# Nanobody variants against a Mycobacterium ahvazicum thioesterase

The target is a thioesterase from Mycobacterium ahvazicum, possibly a single domain of the protein: MNVVHYLDFGSDAADALVRRIGVDETYRAKRRLGLFTAEHHLRYYSELIKDDTVDVYARVLQRSAKVVHLMSFTVDRHRQRLSGTLEIVLVHVDLVRRRPEAIPADIAAGLDEHIGSSSRLGWVAPICGAMGVRP

The starting binder is a 116-residue nanobody: QVQLQESGGGLVQAGGSLRLSCVASGRTFSLRRFVWFRQAPGKERKFVAAIFRSRASYAESVKGRFTISRDNAKNTVHLQMNSLKPEDTAVYYCHSYSNSDPGDYWGKGTQVTVSS

Residues are numbered sequentially along each chain, not by an antibody scheme. The structures are all computed, so every effect on binding described here is a prediction rather than a measurement.

The site spans a highly charged helical surface and the neighboring strands. The binder's Arg53, Arg55 and Arg33 form salt bridges with the target's Asp8, Asp12 and Asp15, respectively. Its Val35, Phe37, Phe47, Ala50 and Tyr97 gather around target Glu25, while its framework also reaches target Ala29 and Lys30. CDR3 meets the target's Arg28, Arg32, Thr37 and Arg98. Each variant is compared with the parent, meaning the best design up to that point, beginning with the starting nanobody.

1. R55Y/D104K alters two charged residues: Arg55 in CDR2, which pairs with target Asp12, and Asp104 in CDR3, which pairs with target Arg28 and Arg32. The variant is computed to be strongly unfavorable and is dropped. No reliable binding pose emerges. A lysine facing two arginines would plausibly be repelled, but its effect cannot be separated from that of the tyrosine.

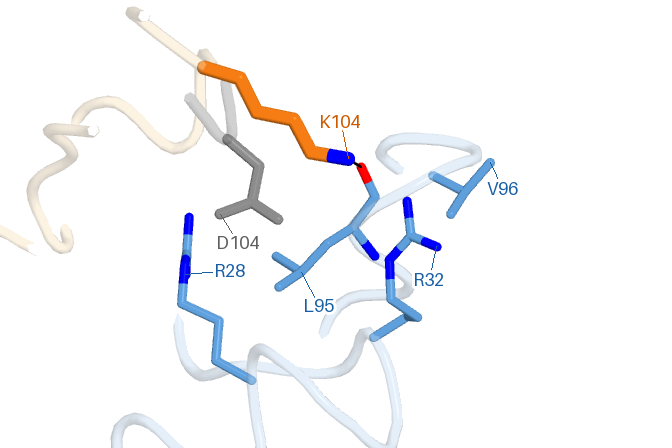
D104K near target Arg28, Arg32, Leu95 and Val96, with the old side chain in gray, the new one in orange and target residues in blue. Throughout, dashed lines are the polar contacts of just the one model drawn; a bond that most other predictions lack is treated as absent in the text.

2. R53F/R55I puts hydrophobic side chains in place of the CDR2 arginines that pair with target Asp8 and Asp12. This is computed to be strongly unfavorable, and the parent stays. The complex is again too uncertain to interpret. Neither new residue can complement a carboxylate, so the pair probably leaves this acidic stretch poorly matched.

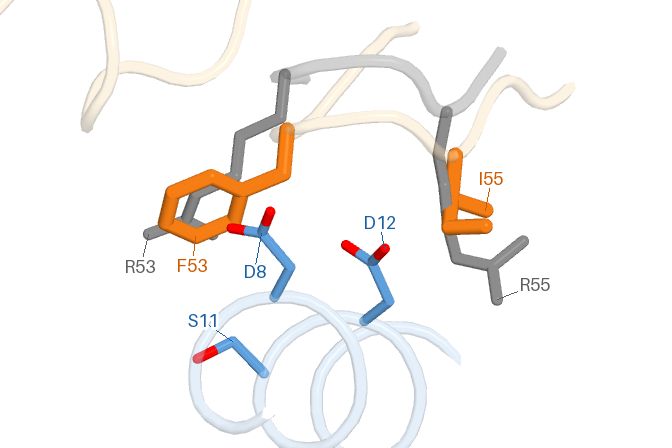
R53F/R55I beside target Asp8, Ser11 and Asp12.

3. V35R lengthens a small CDR1 residue that rests against target Glu25 and gives it a positive charge. The replacement is computed to be strongly unfavorable and is discarded. The model yields no dependable placement of the binder. Although arginine and glutamate are complementary in charge, the space among the surrounding aromatic rings is probably too tight for so long a side chain.

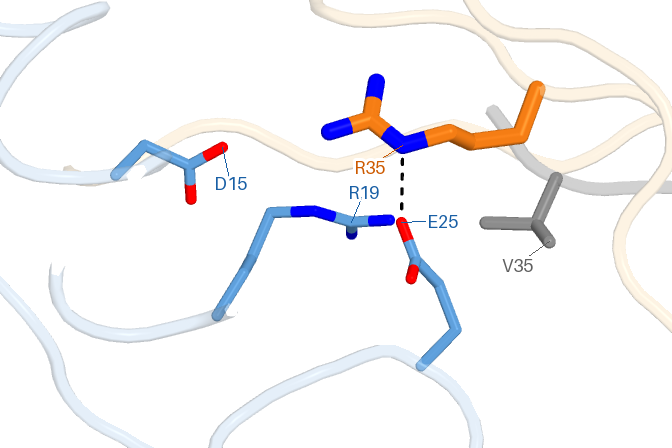
V35R with target Asp15, Arg19 and Glu25.

4. Y97F/P102A changes two CDR3 residues. Tyr97 hydrogen-bonds to target Glu25 and lies against both it and Arg28, while Pro102 contacts target Arg98. The pair is computed to be neutral and is not adopted. Phe97 keeps the packing without the hydrogen bond, and Ala102 touches target Phe36, Leu95 and Arg98. Either both replacements matter little or their effects cancel.

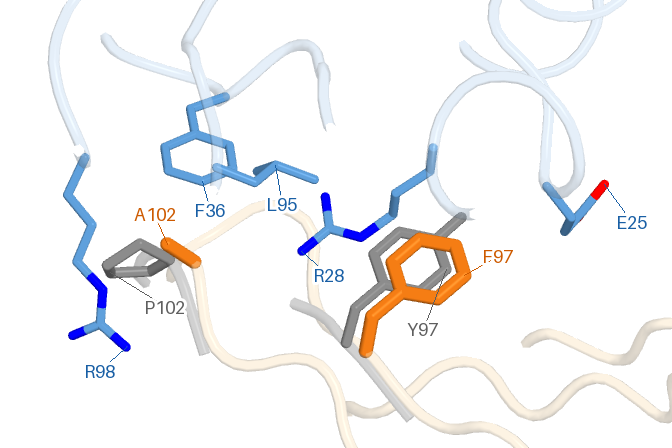
Y97F/P102A among target Glu25, Arg28, Phe36, Leu95 and Arg98.

5. P102M replaces only the proline that contacts target Arg98. It is computed to be favorable, and this variant becomes the parent. Met102 keeps that contact and extends to target Val93. A long, flexible, nonpolar side chain seems well suited to a patch formed by a valine and, presumably, the aliphatic stem of an arginine.

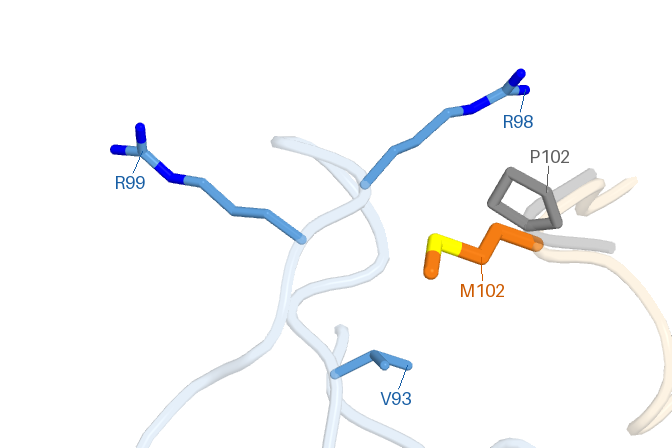
P102M beside target Val93, Arg98 and Arg99.

6. L31E/N99D adds two negative charges. Leu31 in CDR1 has no persistent target contact, and Asn99 in CDR3 makes a main-chain hydrogen bond with the backbone of target Thr37. The combination is computed to be favorable, and both replacements enter the parent. Glu31 remains off the interface and Asp99 keeps the backbone bond. Elsewhere, binder Tyr97 gains a hydrogen bond to target Arg19, Asp104 settles against target Leu95, and Arg33 comes close to the like-charged target Arg19. The benefit may be indirect, and neither replacement can be credited alone.

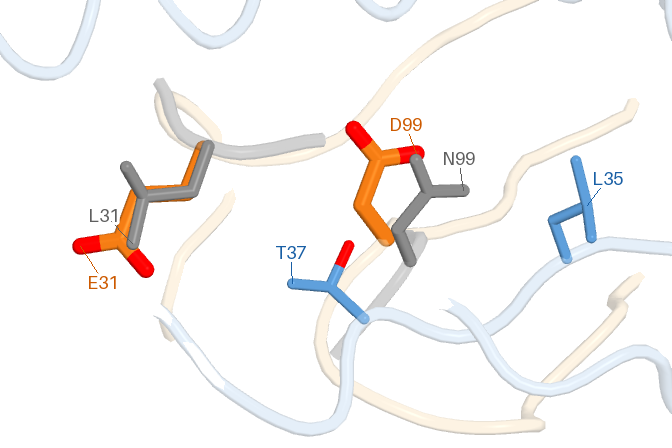
L31E/N99D, with target Leu35 and Thr37 shown.

7. M102I/G103Q changes adjacent CDR3 residues. In this parent, Met102 contacts target Phe36, Val93 and Arg98, and Gly103 only grazes target Arg28 and Arg98. The variant is computed to be unfavorable and is set aside. Ile102 trades Phe36 for Leu95, and Gln103 hydrogen-bonds to Arg98. Binder Arg55 and Ser57 gain polar contacts, but Tyr97 loses its hydrogen bonds to target Arg19 and Glu25. Adding a branched side chain and removing a glycine may together shift the loop.

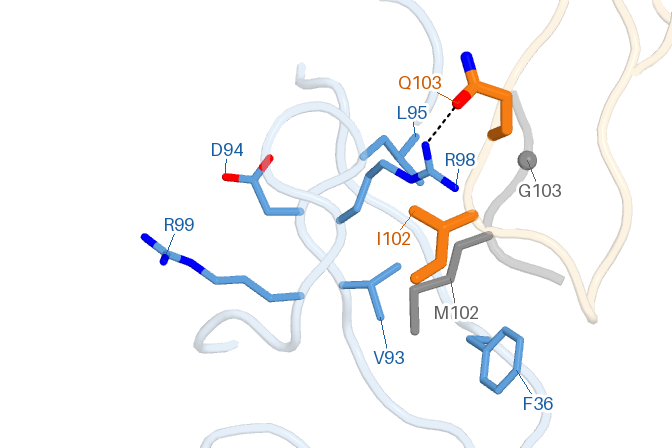
M102I/G103Q near target Phe36, Val93, Leu95 and Arg98.

8. R33W replaces the CDR1 arginine that forms a salt bridge with target Asp15 while lying close to target Arg19. The result is computed to be strongly unfavorable, so Arg33 stays. Trp33 lies against Arg19 but offers Asp15 no countercharge. The salt bridge is apparently worth more than the new packing and any relief of repulsion, and the bulky indole may add a cost of its own.

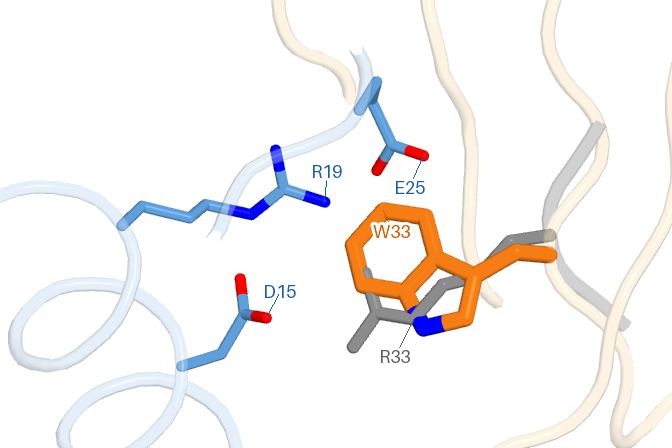
R33W with target Asp15, Arg19 and Glu25.

9. S100Y enlarges a CDR3 serine that just brushes target Phe36. The replacement is computed to be favorable and is carried into the parent. Tyr100 packs against target Thr37 and His40. Its ring probably helps by covering strand surface that serine cannot reach, directly beside the backbone hydrogen bond made by binder Asp99.

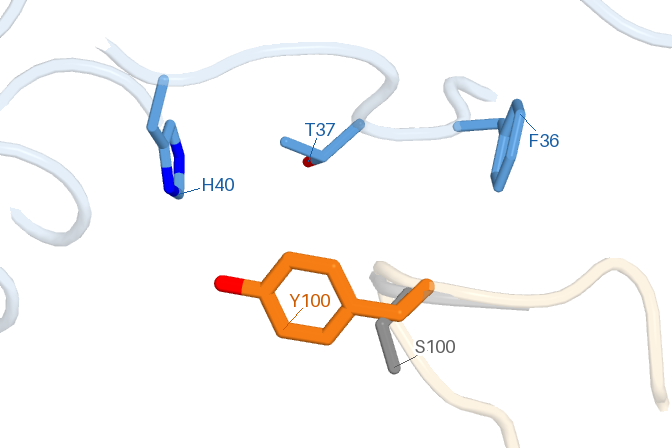
S100Y beside target Phe36, Thr37 and His40.

10. R53Y replaces a CDR2 arginine that now lies against target Asp8 and forms salt bridges with both Asp8 and Asp12. This is computed to be unfavorable, and the arginine is retained. Tyr53 finds no lasting contact, although binder Arg55 now packs against Asp12. The loss of a positive charge shared by two carboxylates is the likely cause.

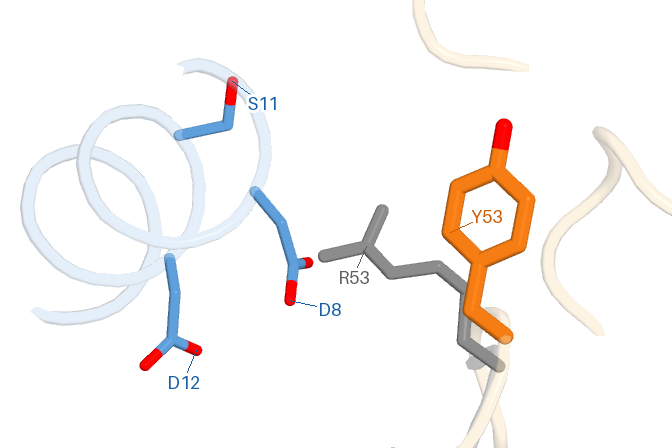
R53Y opposite target Asp8, Ser11 and Asp12.

11. R55F/D99E replaces Arg55, paired with target Asp12, and lengthens Asp99, whose backbone bonds to target Thr37. Together they are computed to be strongly unfavorable, and neither is kept. Phe55 makes no stable contact. Glu99 preserves the backbone bond but brings its carboxylate near target Asp15. That repulsion is a plausible cause, though the phenylalanine may contribute.

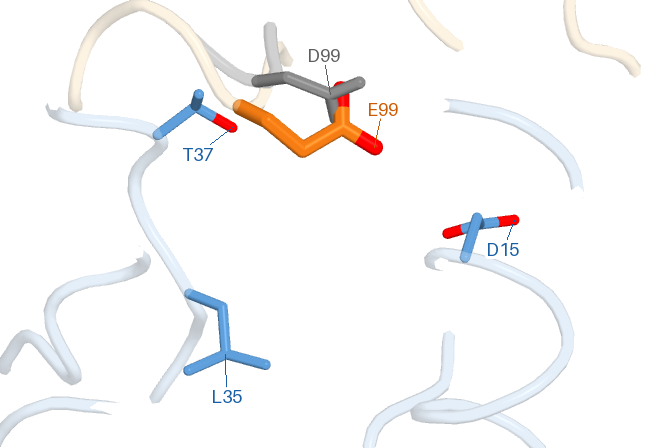
D99E near target Asp15, Leu35 and Thr37.

12. S30R adds a positive charge at a CDR1 position with no regular target contact. It is computed to be neutral, leaving the parent as it was. Arg30 also stays clear of the target, and the only gain is some packing of binder Arg55 on target Asp12. A charge with no partner in reach seems to add little.

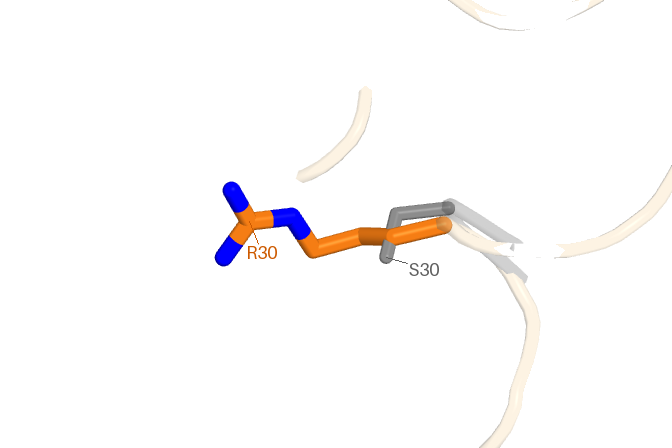
S30R, with no target residue close enough to be drawn.

13. R33Y puts a polar aromatic residue in place of the arginine that pairs with target Asp15 next to Arg19. The replacement is computed to be unfavorable, though less so than tryptophan, and is not kept. Tyr33 only skims target Asp15, Arg19 and Glu25. Both aromatic replacements remove the salt bridge, which points to charge as the useful property here.

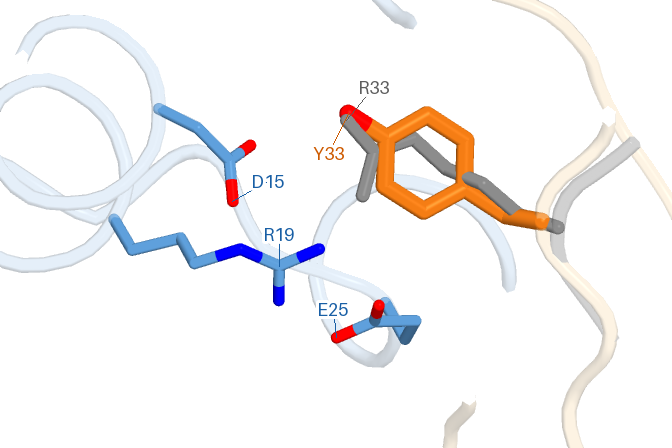
R33Y among target Asp15, Arg19 and Glu25.

14. M102P restores the original proline where methionine now contacts target Val93, Arg98 and Arg99. The reversion is computed to be unfavorable, so Met102 remains. Pro102 reaches only Arg98. This mirrors variant 5 and suggests that the reach of methionine still matters after the neighboring residues have changed.

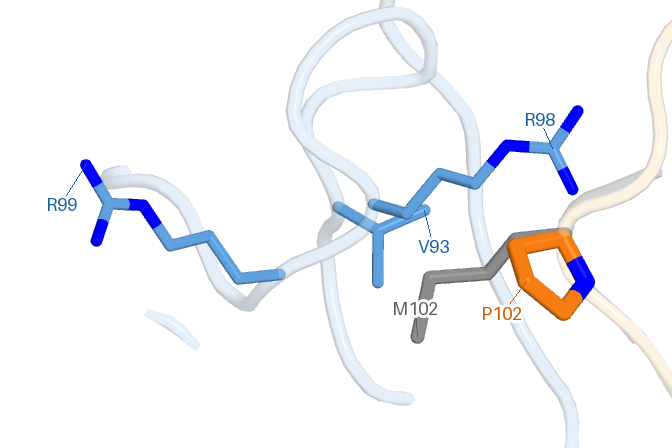
M102P beside target Val93, Arg98 and Arg99.

15. Y100S/M102P reverts both Tyr100, which lies on target Thr37 and His40, and Met102, which lies on target Val93, Arg98 and Arg99. The double reversion is computed to be strongly unfavorable and is discarded. Ser100 holds no contact, Pro102 touches target Phe36 and Arg98, and binder Tyr97 loses its bond to target Arg19. The penalty exceeds that of M102P alone, consistent with each large side chain contributing.

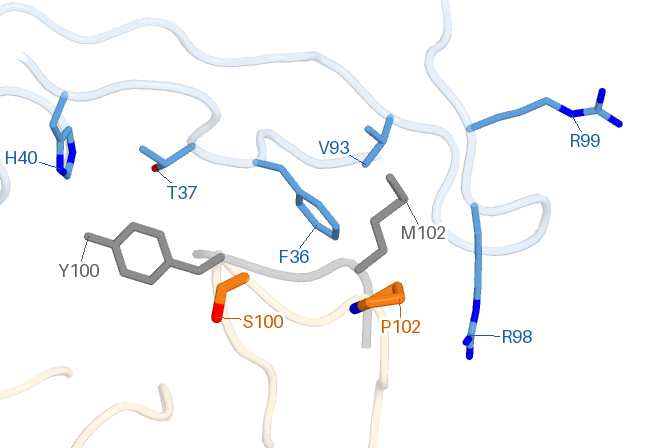
Y100S/M102P with target Phe36, Thr37, His40, Val93, Arg98 and Arg99.

16. R33S/Y100S shortens the arginine paired with target Asp15 and the tyrosine lying on target Thr37 and His40. This variant is computed to be strongly unfavorable, and the parent stands. Ser33 is out of contact and Ser100 merely grazes target Phe36. Binder Tyr97 leaves target Arg19 and Glu25 for the backbone of target Leu35, and Asp99 gains a hydrogen bond to Thr37. These new bonds apparently cannot make up for losses on both helix and strand.

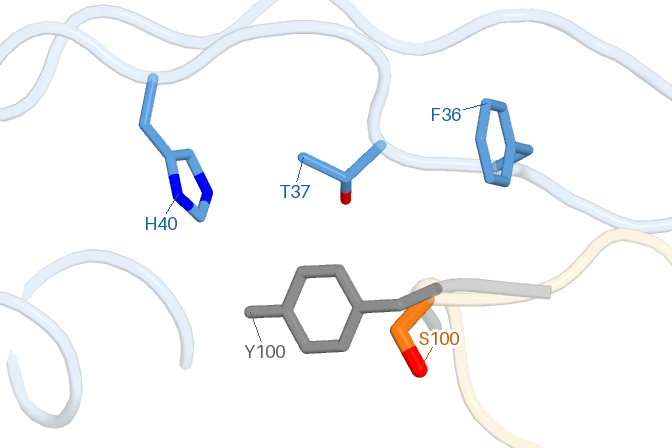
Y100S near target Phe36, Thr37 and His40.

17. R55S shortens the CDR2 arginine that forms a salt bridge with target Asp12. The change is computed to be neutral and is not taken up. Ser55 makes no sustained contact, so this bridge looks dispensable, perhaps because binder Arg53 also pairs with Asp12. The penalties in variants 1, 2 and 11 may therefore owe more to the accompanying replacements, or to a bulky hydrophobic residue at 55, than to loss of this bridge.

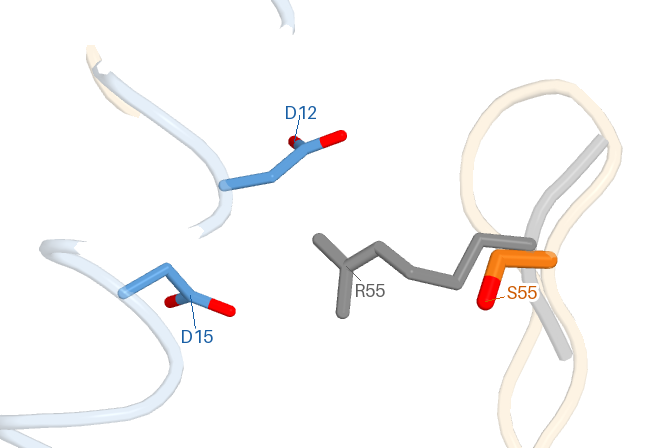
R55S opposite target Asp12 and Asp15.

18. H95Y/D101Y places tyrosines at two CDR3 positions with marginal contacts, His95 near target Arg28 and Asp101 near target Phe36. The pair is computed to be neutral, and the parent is retained. Tyr95 hydrogen-bonds to Arg28, but binder Asp104 loses its salt bridge to that same residue, and Tyr101 still only brushes Phe36. One interaction with Arg28 seems simply to have displaced another.

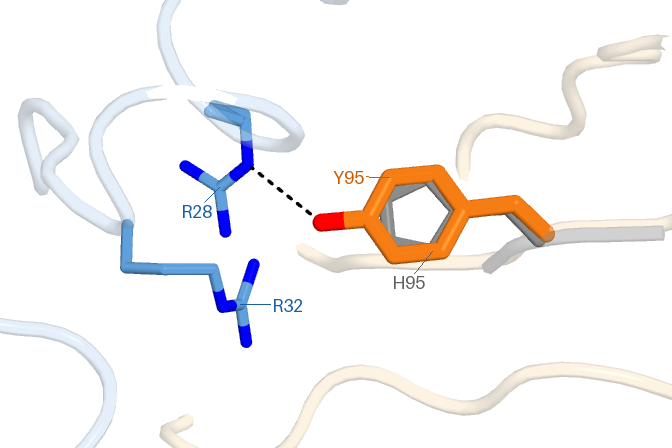
H95Y beside target Arg28 and Arg32.

The best design is the one from variant 9, carrying L31E/N99D/S100Y/P102M. It is computed to be far more favorable than the starting nanobody, and its interface is modeled with confidence.

Its sequence is: QVQLQESGGGLVQAGGSLRLSCVASGRTFSERRFVWFRQAPGKERKFVAAIFRSRASYAESVKGRFTISRDNAKNTVHLQMNSLKPEDTAVYYCHSYSDYDMGDYWGKGTQVTVSS

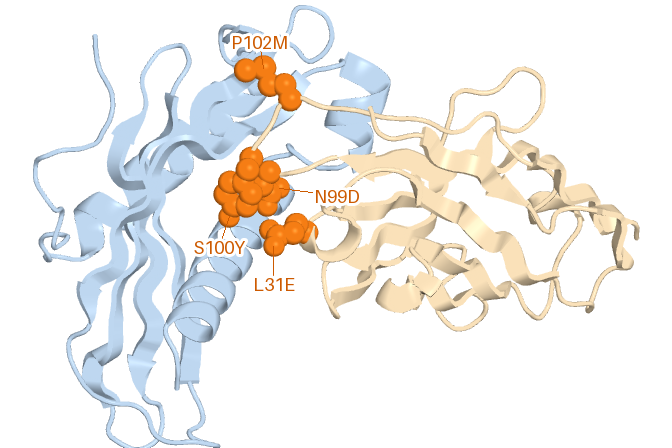
The whole final complex, with the target in pale blue, the binder in pale orange and side chains that differ from the start as orange spheres.

Against this target, the predictions favor a binder that matches the charges on the helices and covers the adjacent strands. Arginine is preferred at binder position 33, facing target Asp15, and at 53, facing Asp8 and Asp12. Aromatic replacements at either position are predicted to weaken binding, whereas position 55 tolerates serine. On the strands, the models favor tyrosine at 100, against target Thr37 and His40, and a long, flexible methionine at 102, against target Val93, Arg98 and Arg99.

Around target Glu25, the favored design keeps a compact valine at 35 and an aromatic ring at 97, and arginine at 35 should be avoided. It also has Asp99 bonded through its backbone to target Thr37, and Asp104 facing target Arg28 and Arg32. Glutamate at 99 and lysine at 104 are best treated with caution, since each would bring like charges together, although neither was tested alone. Glu31 accompanies Asp99 without a clear role of its own, and added charge away from the interface, as at position 30, brings no predicted benefit.